A nanobody against a BolA family transcriptional regulator

The starting design is a nanobody that sits against a largely helical face of a BolA family transcriptional regulator from Pseudomonadota, using both its CDR loops and its framework. All structures here are computed, and every outcome is a prediction about binding rather than a measurement.

Target sequence: MESNKIEQIIKDGITNCSVKVVDDGFGHYEAEVISDIFKDIGTLDRHKMVFATLGSLVGNEIHALSLKTYTEDEHSN

Starting nanobody sequence: EVQLVESGGGVVQPGGSLRLSCAASGSISSDNLMAWYRQAPGKQRELVALILNEDRGASADSVKGRFTISRVNAKDTVYLQMNSLRPEDTALYYCYMLQFDSDEASQYWGQGTLVTVSS

Predicted structure:
């Protein structure tokens, strides 16, 4: 699956976010998601939110996914 | 085992409102993410709104300001309030639960409730 489609799916599901997805050409993806919606939310819960945007794609189209989640403040530091 | 049953779908005119309900037959806890998805004919299933706990939810860009998700854990129930409905909101709406267990994610889906927005 194209990385930019995954970016758009995450953007559509999480309002006011910046998303960058890269792959290694072997079905492994890394997603960086920046949004202030993550404020005061722990890393596990943030990852749940991102997983929820992708639904059944995880385990089918997306073989492995590594997540980095930040607020705007966390990313600028 | 969790079973999710949606209700509240129907036919409504543009500008109208509907409230969807999702009843869980198994336990839901504050640790389970709940969500609503929708699938329009010929389109892929897309996230509409998610809720982490009774105080923390978010709506997708396409419905922001119009749809609000809520949950009442004591009733094992999740709601979707849909306002200012448009023909583009016509879809089968699915309740969704995400459960993490030791690095494994389990996903549960309802069978869907149909919403038709038509004049």

Numbering runs sequentially along each chain, not by an antibody scheme. The center of the site is the target helix running from Leu44 to Ser56. Nanobody residues Leu33, Leu50 and Leu52 gather around its Met49, while Tyr96, Leu98, Phe100 and Ala105 of CDR3 cover its Leu44, Lys48, Phe51 and Ala52. The nanobody's Tyr37 and Arg56 hydrogen-bond to target backbone, and its Ser59 and Asp61 meet the target near Thr15. Each trial mutates the best design so far, called the parent, and is compared with it.

Trial 1 combines D31P in CDR1 with L50N in CDR2, and predicted affinity decreases sharply. In the parent, the backbone of Asp31 hydrogen-bonds to the target's Lys48, and Leu50 rests against its Met49. Proline restricts the backbone and asparagine puts a polar amide at a hydrophobic contact. Either could be costly, but the variant has no reliable placement on the target, and the two cannot be separated.

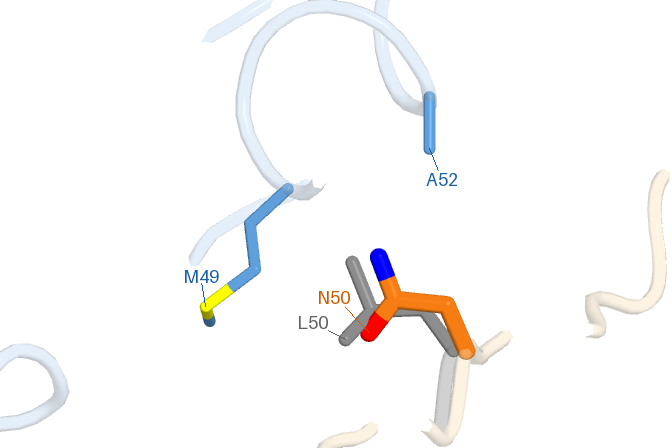
L50N near the target's Met49 and Ala52, with the variant overlaid on the parent's pose; in close-ups the old side chain is gray, the new one orange and target residues blue. In every panel, a dashed line is a polar contact in that particular model; the text counts only contacts that most of the models share.

Trial 2 makes L50I alone, giving a much poorer predicted binder. No dependable pose emerges to show what becomes of the contact with the target's Met49. Isoleucine is as hydrophobic as leucine but branches closer to the backbone, which suggests that shape matters at this position.

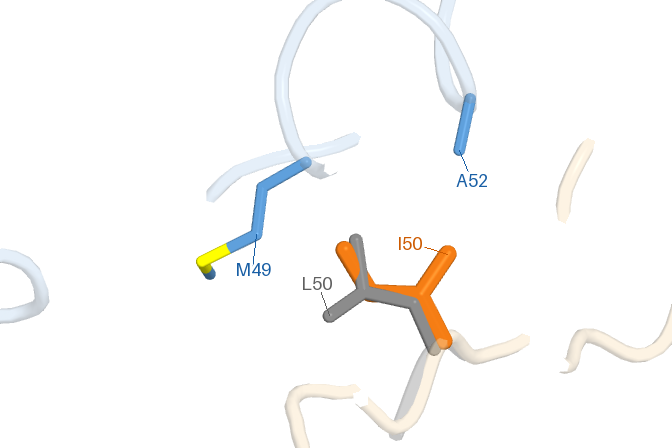
L50I beside the target's Met49 and Ala52.

Trial 3 introduces L33P in CDR1 and is about level with the parent by the score. Proline keeps leucine's contacts with the target's Lys48 and Ala52 but no longer reaches Met49. Elsewhere, the nanobody's Leu98 loses Lys48 and its Phe100 loses Leu44, while its Tyr96 gains Gly55 and its Gln107 hydrogen-bonds to the backbone of Ser56 and Val58. These shifts may roughly cancel. The parent keeps Leu33.

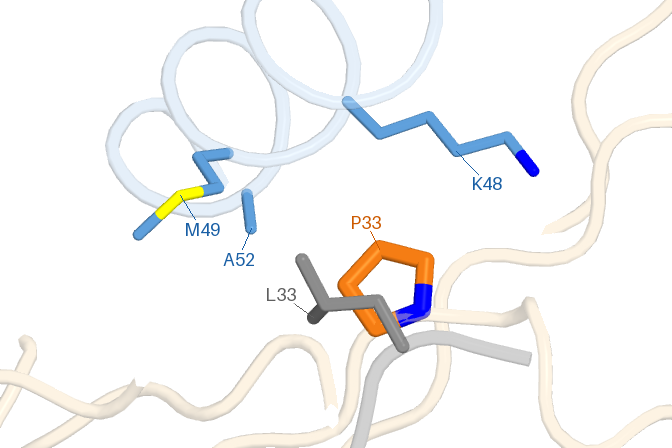
L33P with the target's Lys48, Met49 and Ala52.

Trial 4, L98Y in CDR3, underperforms heavily in silico. Leu98 lies against the target's Lys48, whose long aliphatic stem can serve as a hydrophobic surface. A tyrosine ring may be too bulky for that space, although the variant's placement is too uncertain to show a clash.

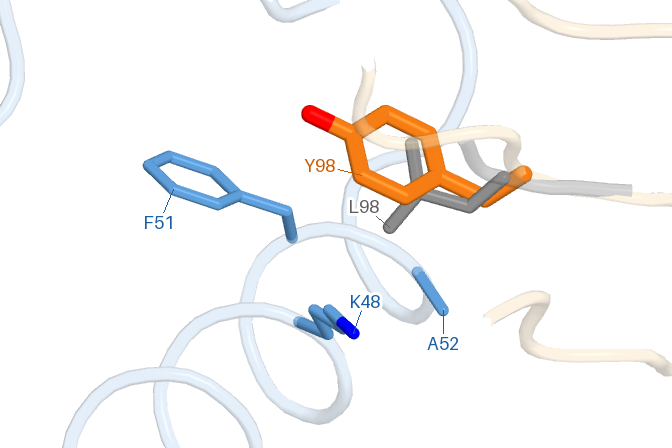
L98Y with the target's Lys48, Phe51 and Ala52.

Trial 5 pairs R56P and S59P in CDR2, for a large predicted loss. Arg56 normally hydrogen-bonds to the backbone of the target's Ile37 and Lys39 and leans on Ile41, and the backbone of Ser59 bonds to the target's Thr15. Proline has neither arginine's reach nor a backbone NH, and it may also bend the loop. With no trustworthy complex and both changes present, the cause stays open.

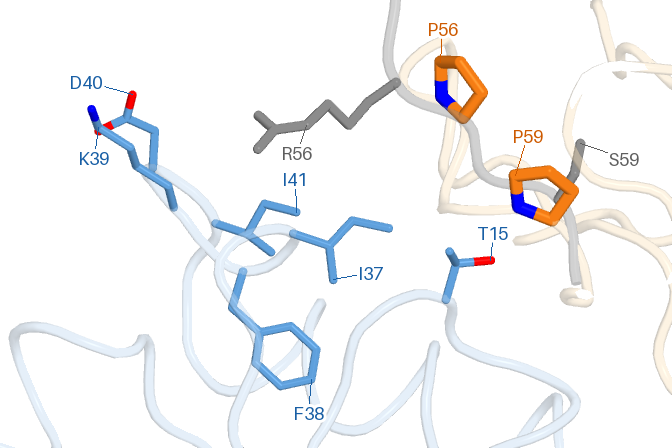
R56P and S59P overlaid on the parent's pose, near the target's Thr15 and Ile37 through Ile41.

Trial 6 makes R56M and F100Q, and the result is far inferior by the score. Methionine cannot reproduce the hydrogen bonds of Arg56, and glutamine puts a polar group where Phe100 covers the target's Leu44, Lys48 and Phe51. Both are plausible costs, but the prediction settles on no clear pose and isolates neither.

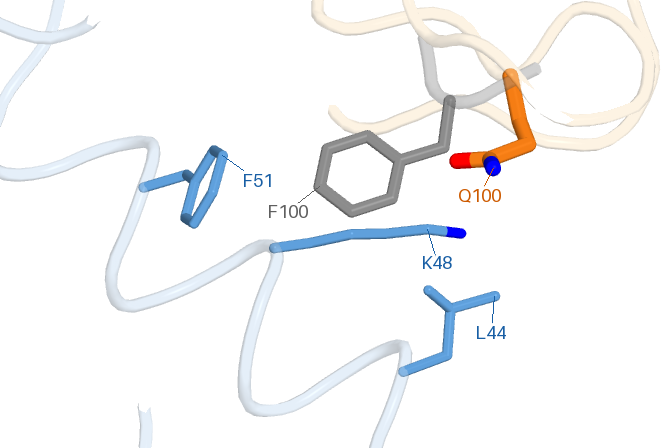
F100Q overlaid on the parent's pose, with the target's Leu44, Lys48 and Phe51.

With L52M and A58Y in trial 7, predicted affinity decreases steeply. In the parent's CDR2, Leu52 fits among the target's Ile41, Asp45 and Met49, while Ala58 only grazes its Ile37. Methionine changes the shape of a well-engaged side chain, and tyrosine adds considerable bulk at the rim. The variant cannot be placed reliably, so the contacts do not say which matters.

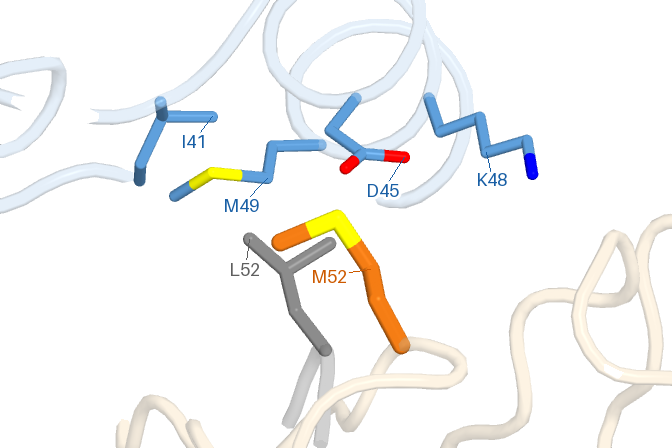
L52M among the target's Ile41, Asp45, Lys48 and Met49.

Trial 8 makes F100M in CDR3, and predicted affinity increases greatly. Methionine retains the phenylalanine's contacts with the target's Leu44, Lys48 and Phe51 and also reaches His47. These residues lie on neighboring turns of the helix, and a flexible nonpolar chain may settle between them more easily than a rigid ring. This variant becomes the parent.

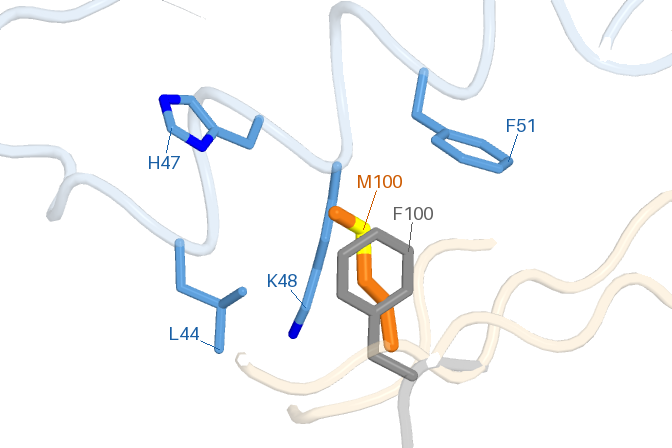
F100M with the target's Leu44, His47, Lys48 and Phe51.

Trial 9 combines L50T and S59T and is a poorer predicted binder than the new parent. Thr50 gives up leucine's contact with the target's Met49 and only brushes Ala52, and the nanobody's Trp109 loses touch with the target's Ser56. Position 59 is marginal to the target's Thr15 both before and after. The shorter, more polar residue at 50 is therefore the likelier cause, though it is not tested alone.

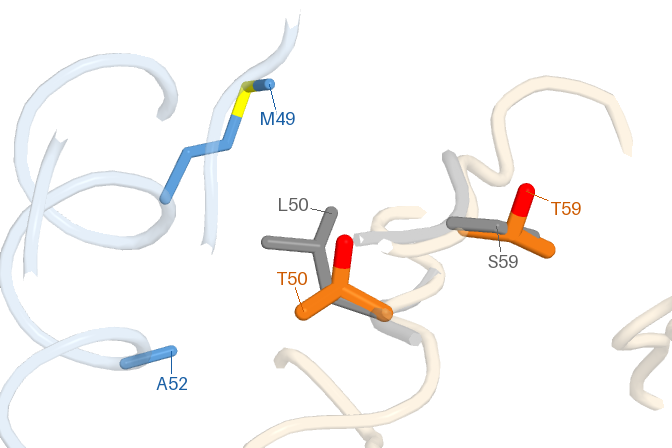
L50T and S59T, with the target's Met49 and Ala52.

Trial 10, L98E, brings a large predicted loss. In this parent Leu98 contacts both Lys48 and Phe51 of the target, and glutamate keeps only Lys48. An acid beside a lysine might look attractive, but no salt bridge appears. The position seems to need nonpolar surface more than a complementary charge.

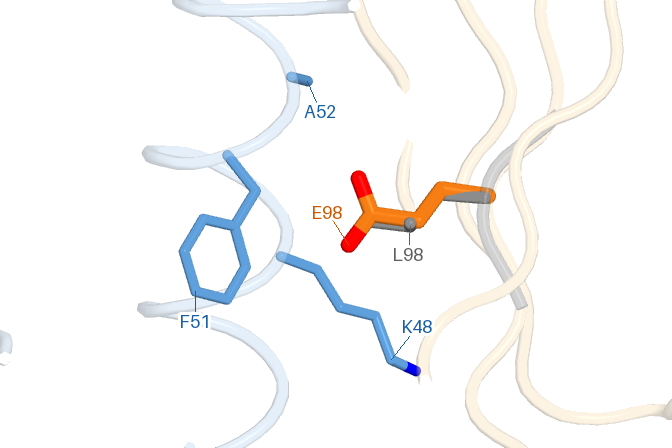
L98E with the target's Lys48, Phe51 and Ala52.

Trial 11 tries L98H, which also underperforms by a wide margin in silico. The model offers no firm position for the complex, so the fate of the contacts with the target's Lys48 and Phe51 is unknown. Tyrosine, glutamate and histidine all bring polar groups, and all differ from leucine in shape, consistent with a site suited to a compact aliphatic residue.

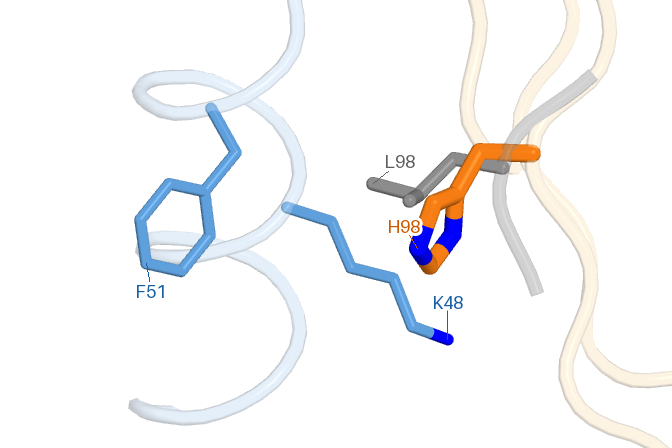
L98H beside the target's Lys48 and Phe51.

Trial 12 joins L52M to D101V in CDR3, and predicted affinity decreases markedly. Met52 still touches the target's Asp45 and Met49 but trades Ile41 for Lys48. Val101 loses the faint contact that aspartate has with the target's Leu44, and the neighboring Met100 no longer reaches His47. Both loops thus give something up, and either mutation could be responsible.

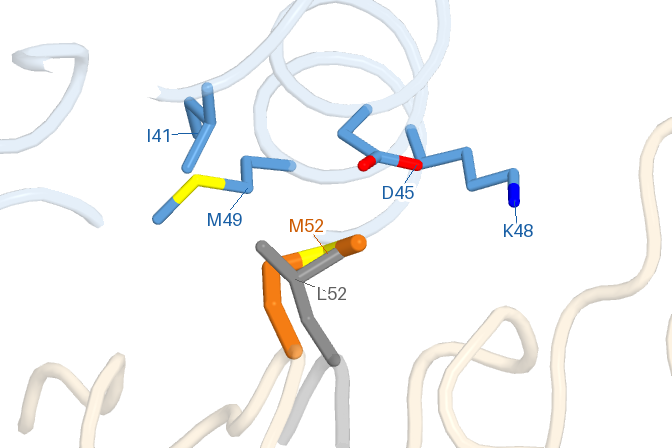
L52M with the target's Ile41, Asp45, Lys48 and Met49.

Trial 13 makes S29D in CDR1, and predicted affinity is essentially unchanged. Neither serine nor aspartate holds a lasting contact with the target, so the added charge has no evident partner. The mutation is not carried forward.

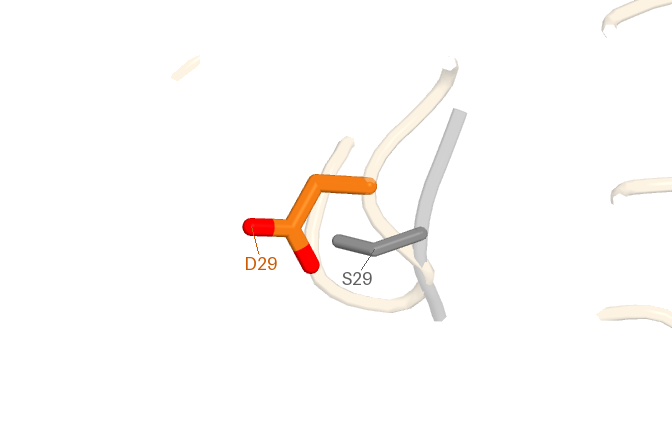
S29D, with no target residue close enough to be drawn.

Trial 14, M100L, is inferior by the score. Leucine touches the same target residues as methionine, namely Leu44, His47, Lys48 and Phe51, but the nanobody's Ala105 loses its contact with Phe51. A branched side chain may seat CDR3 a little differently. Together with the phenylalanine comparison, this suggests that methionine's slender, flexible shape counts as well as its hydrophobicity.

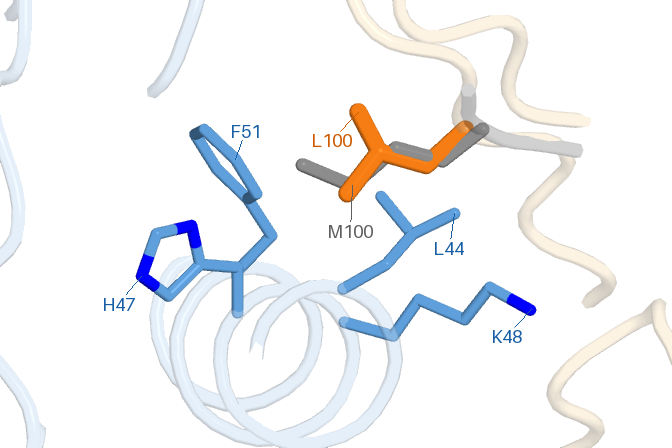
M100L with the target's Leu44, His47, Lys48 and Phe51.

Trial 15 pairs A58N with D101T and performs about the same as the parent in silico. Asn58 makes fuller contact with the target's Ile37 than alanine does and adds a hydrogen bond to the backbone of Gly13. Thr101, like aspartate, just skims the target's Leu44. The new bond brings no net predicted benefit in this pair, perhaps because it only replaces bonds to water. Neither mutation is kept.

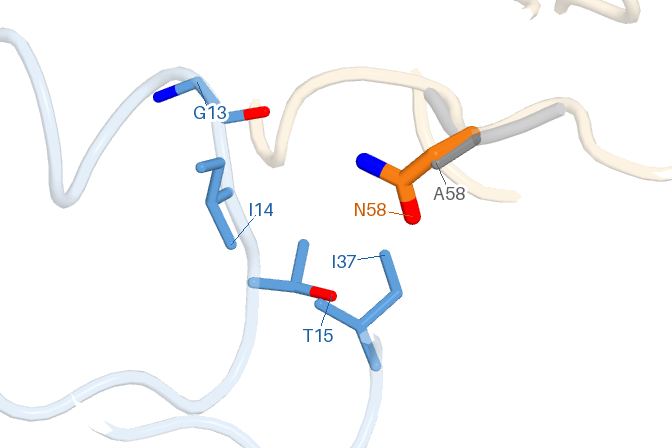
A58N near the target's Gly13, Ile14, Thr15 and Ile37.

Trial 16 makes E54S in CDR2 and S102E in CDR3, and the variant outperforms the parent in silico. Position 54 has no persistent target contact with either side chain, and position 102 stays at the fringe of the target's Leu44. The visible change is at the nanobody's Asp31, which now forms a salt bridge with the target's Lys48 while also coming close to the like-charged Asp45. Moving a negative charge from one loop to another may help indirectly, but neither mutation can be credited alone. Both enter the parent.

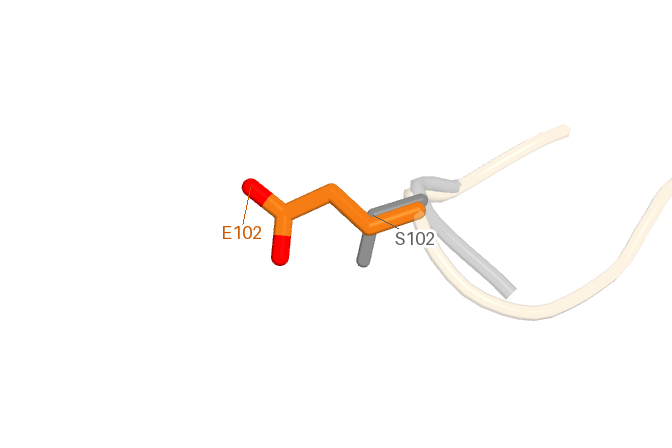
S102E, with no target residue near enough to appear.

Trial 17 combines L52V and D101Y, producing a far poorer predicted binder. The shorter valine keeps the target's Asp45 and Met49 but falls short of Ile41. Tyr101 finds no stable contact, and Met100 again loses the target's His47. The same losses appear in trial 12, hinting that Leu52's reach to Ile41, a small polar residue at 101, or both help hold this arrangement.

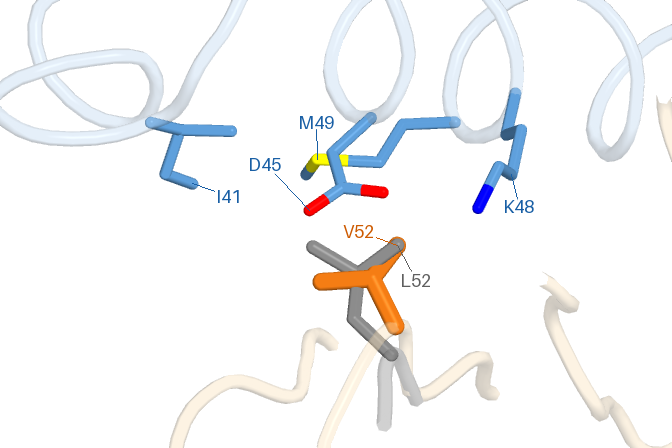
L52V with the target's Ile41, Asp45, Lys48 and Met49.

Trial 18 makes L50I together with Y96S in CDR3, for a large predicted loss. Ile50 still touches the target's Met49, but Ser96 abandons the contacts tyrosine has with Ala52 and Gly55. The nanobody's Tyr37 also loses its hydrogen bond to the Gly55 backbone, and its Leu98 and Gln107 both lose Phe51. Removing the ring plausibly loosens this whole patch, yet L50I alone is a large predicted loss in trial 2, so Y96S cannot be given all the blame.

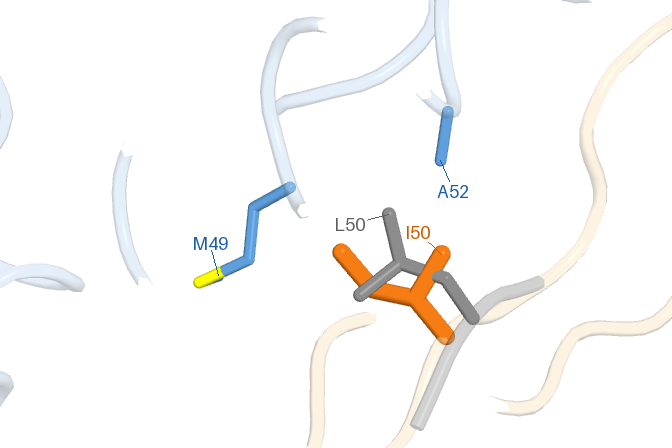
L50I next to the target's Met49 and Ala52.

The best design is the one from trial 16, carrying E54S, F100M and S102E. It is a far better predicted binder than the starting design, and its interface is modelled with moderate confidence.

Final nanobody sequence: EVQLVESGGGVVQPGGSLRLSCAASGSISSDNLMAWYRQAPGKQRELVALILNSDRGASADSVKGRFTISRVNAKDTVYLQMNSLRPEDTALYYCYMLQMDEDEASQYWGQGTLVTVSS

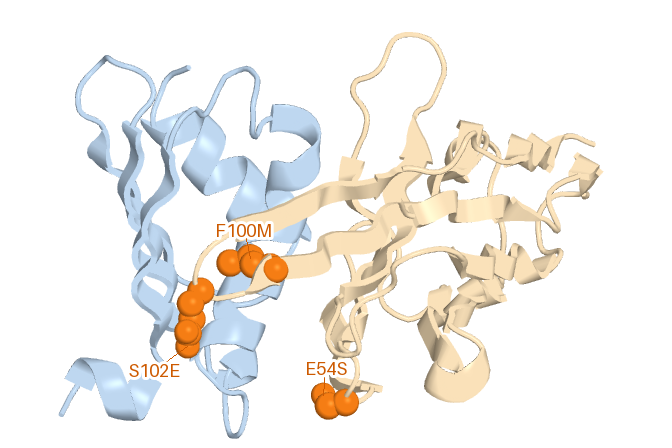
The whole final complex, with the target pale blue, the nanobody pale orange and the side chains that differ from the start as orange spheres.

For this target, the predictions favor closely fitted nonpolar side chains along the helix from Leu44 to Ser56. The clearest preferences in the nanobody are methionine at 100, over the target's Leu44, His47, Lys48 and Phe51; leucine at 98, against Lys48 and Phe51; and leucine at 50, against Met49. They also favor keeping Leu52 by the target's Ile41, Tyr96 over its Ala52 and Gly55, and Arg56 for its bonds to target backbone, though these are changed only in pairs. The nanobody's Tyr37 and Gln107 add further hydrogen bonds to target backbone and its Asp31 pairs with Lys48, but their individual worth is untested.

The predictions disfavor polar or aromatic replacements at nanobody position 98, branching near the backbone at 50, and phenylalanine or leucine in place of Met100. Large or hydrophobic residues at 101 and prolines at 31, 56 and 59 deserve caution, since they appear only in pairs with large predicted losses. Positions 29 and 33 each tolerate the substitution tried, and any change at the rim is best judged by whether the nonpolar contacts along the helix survive.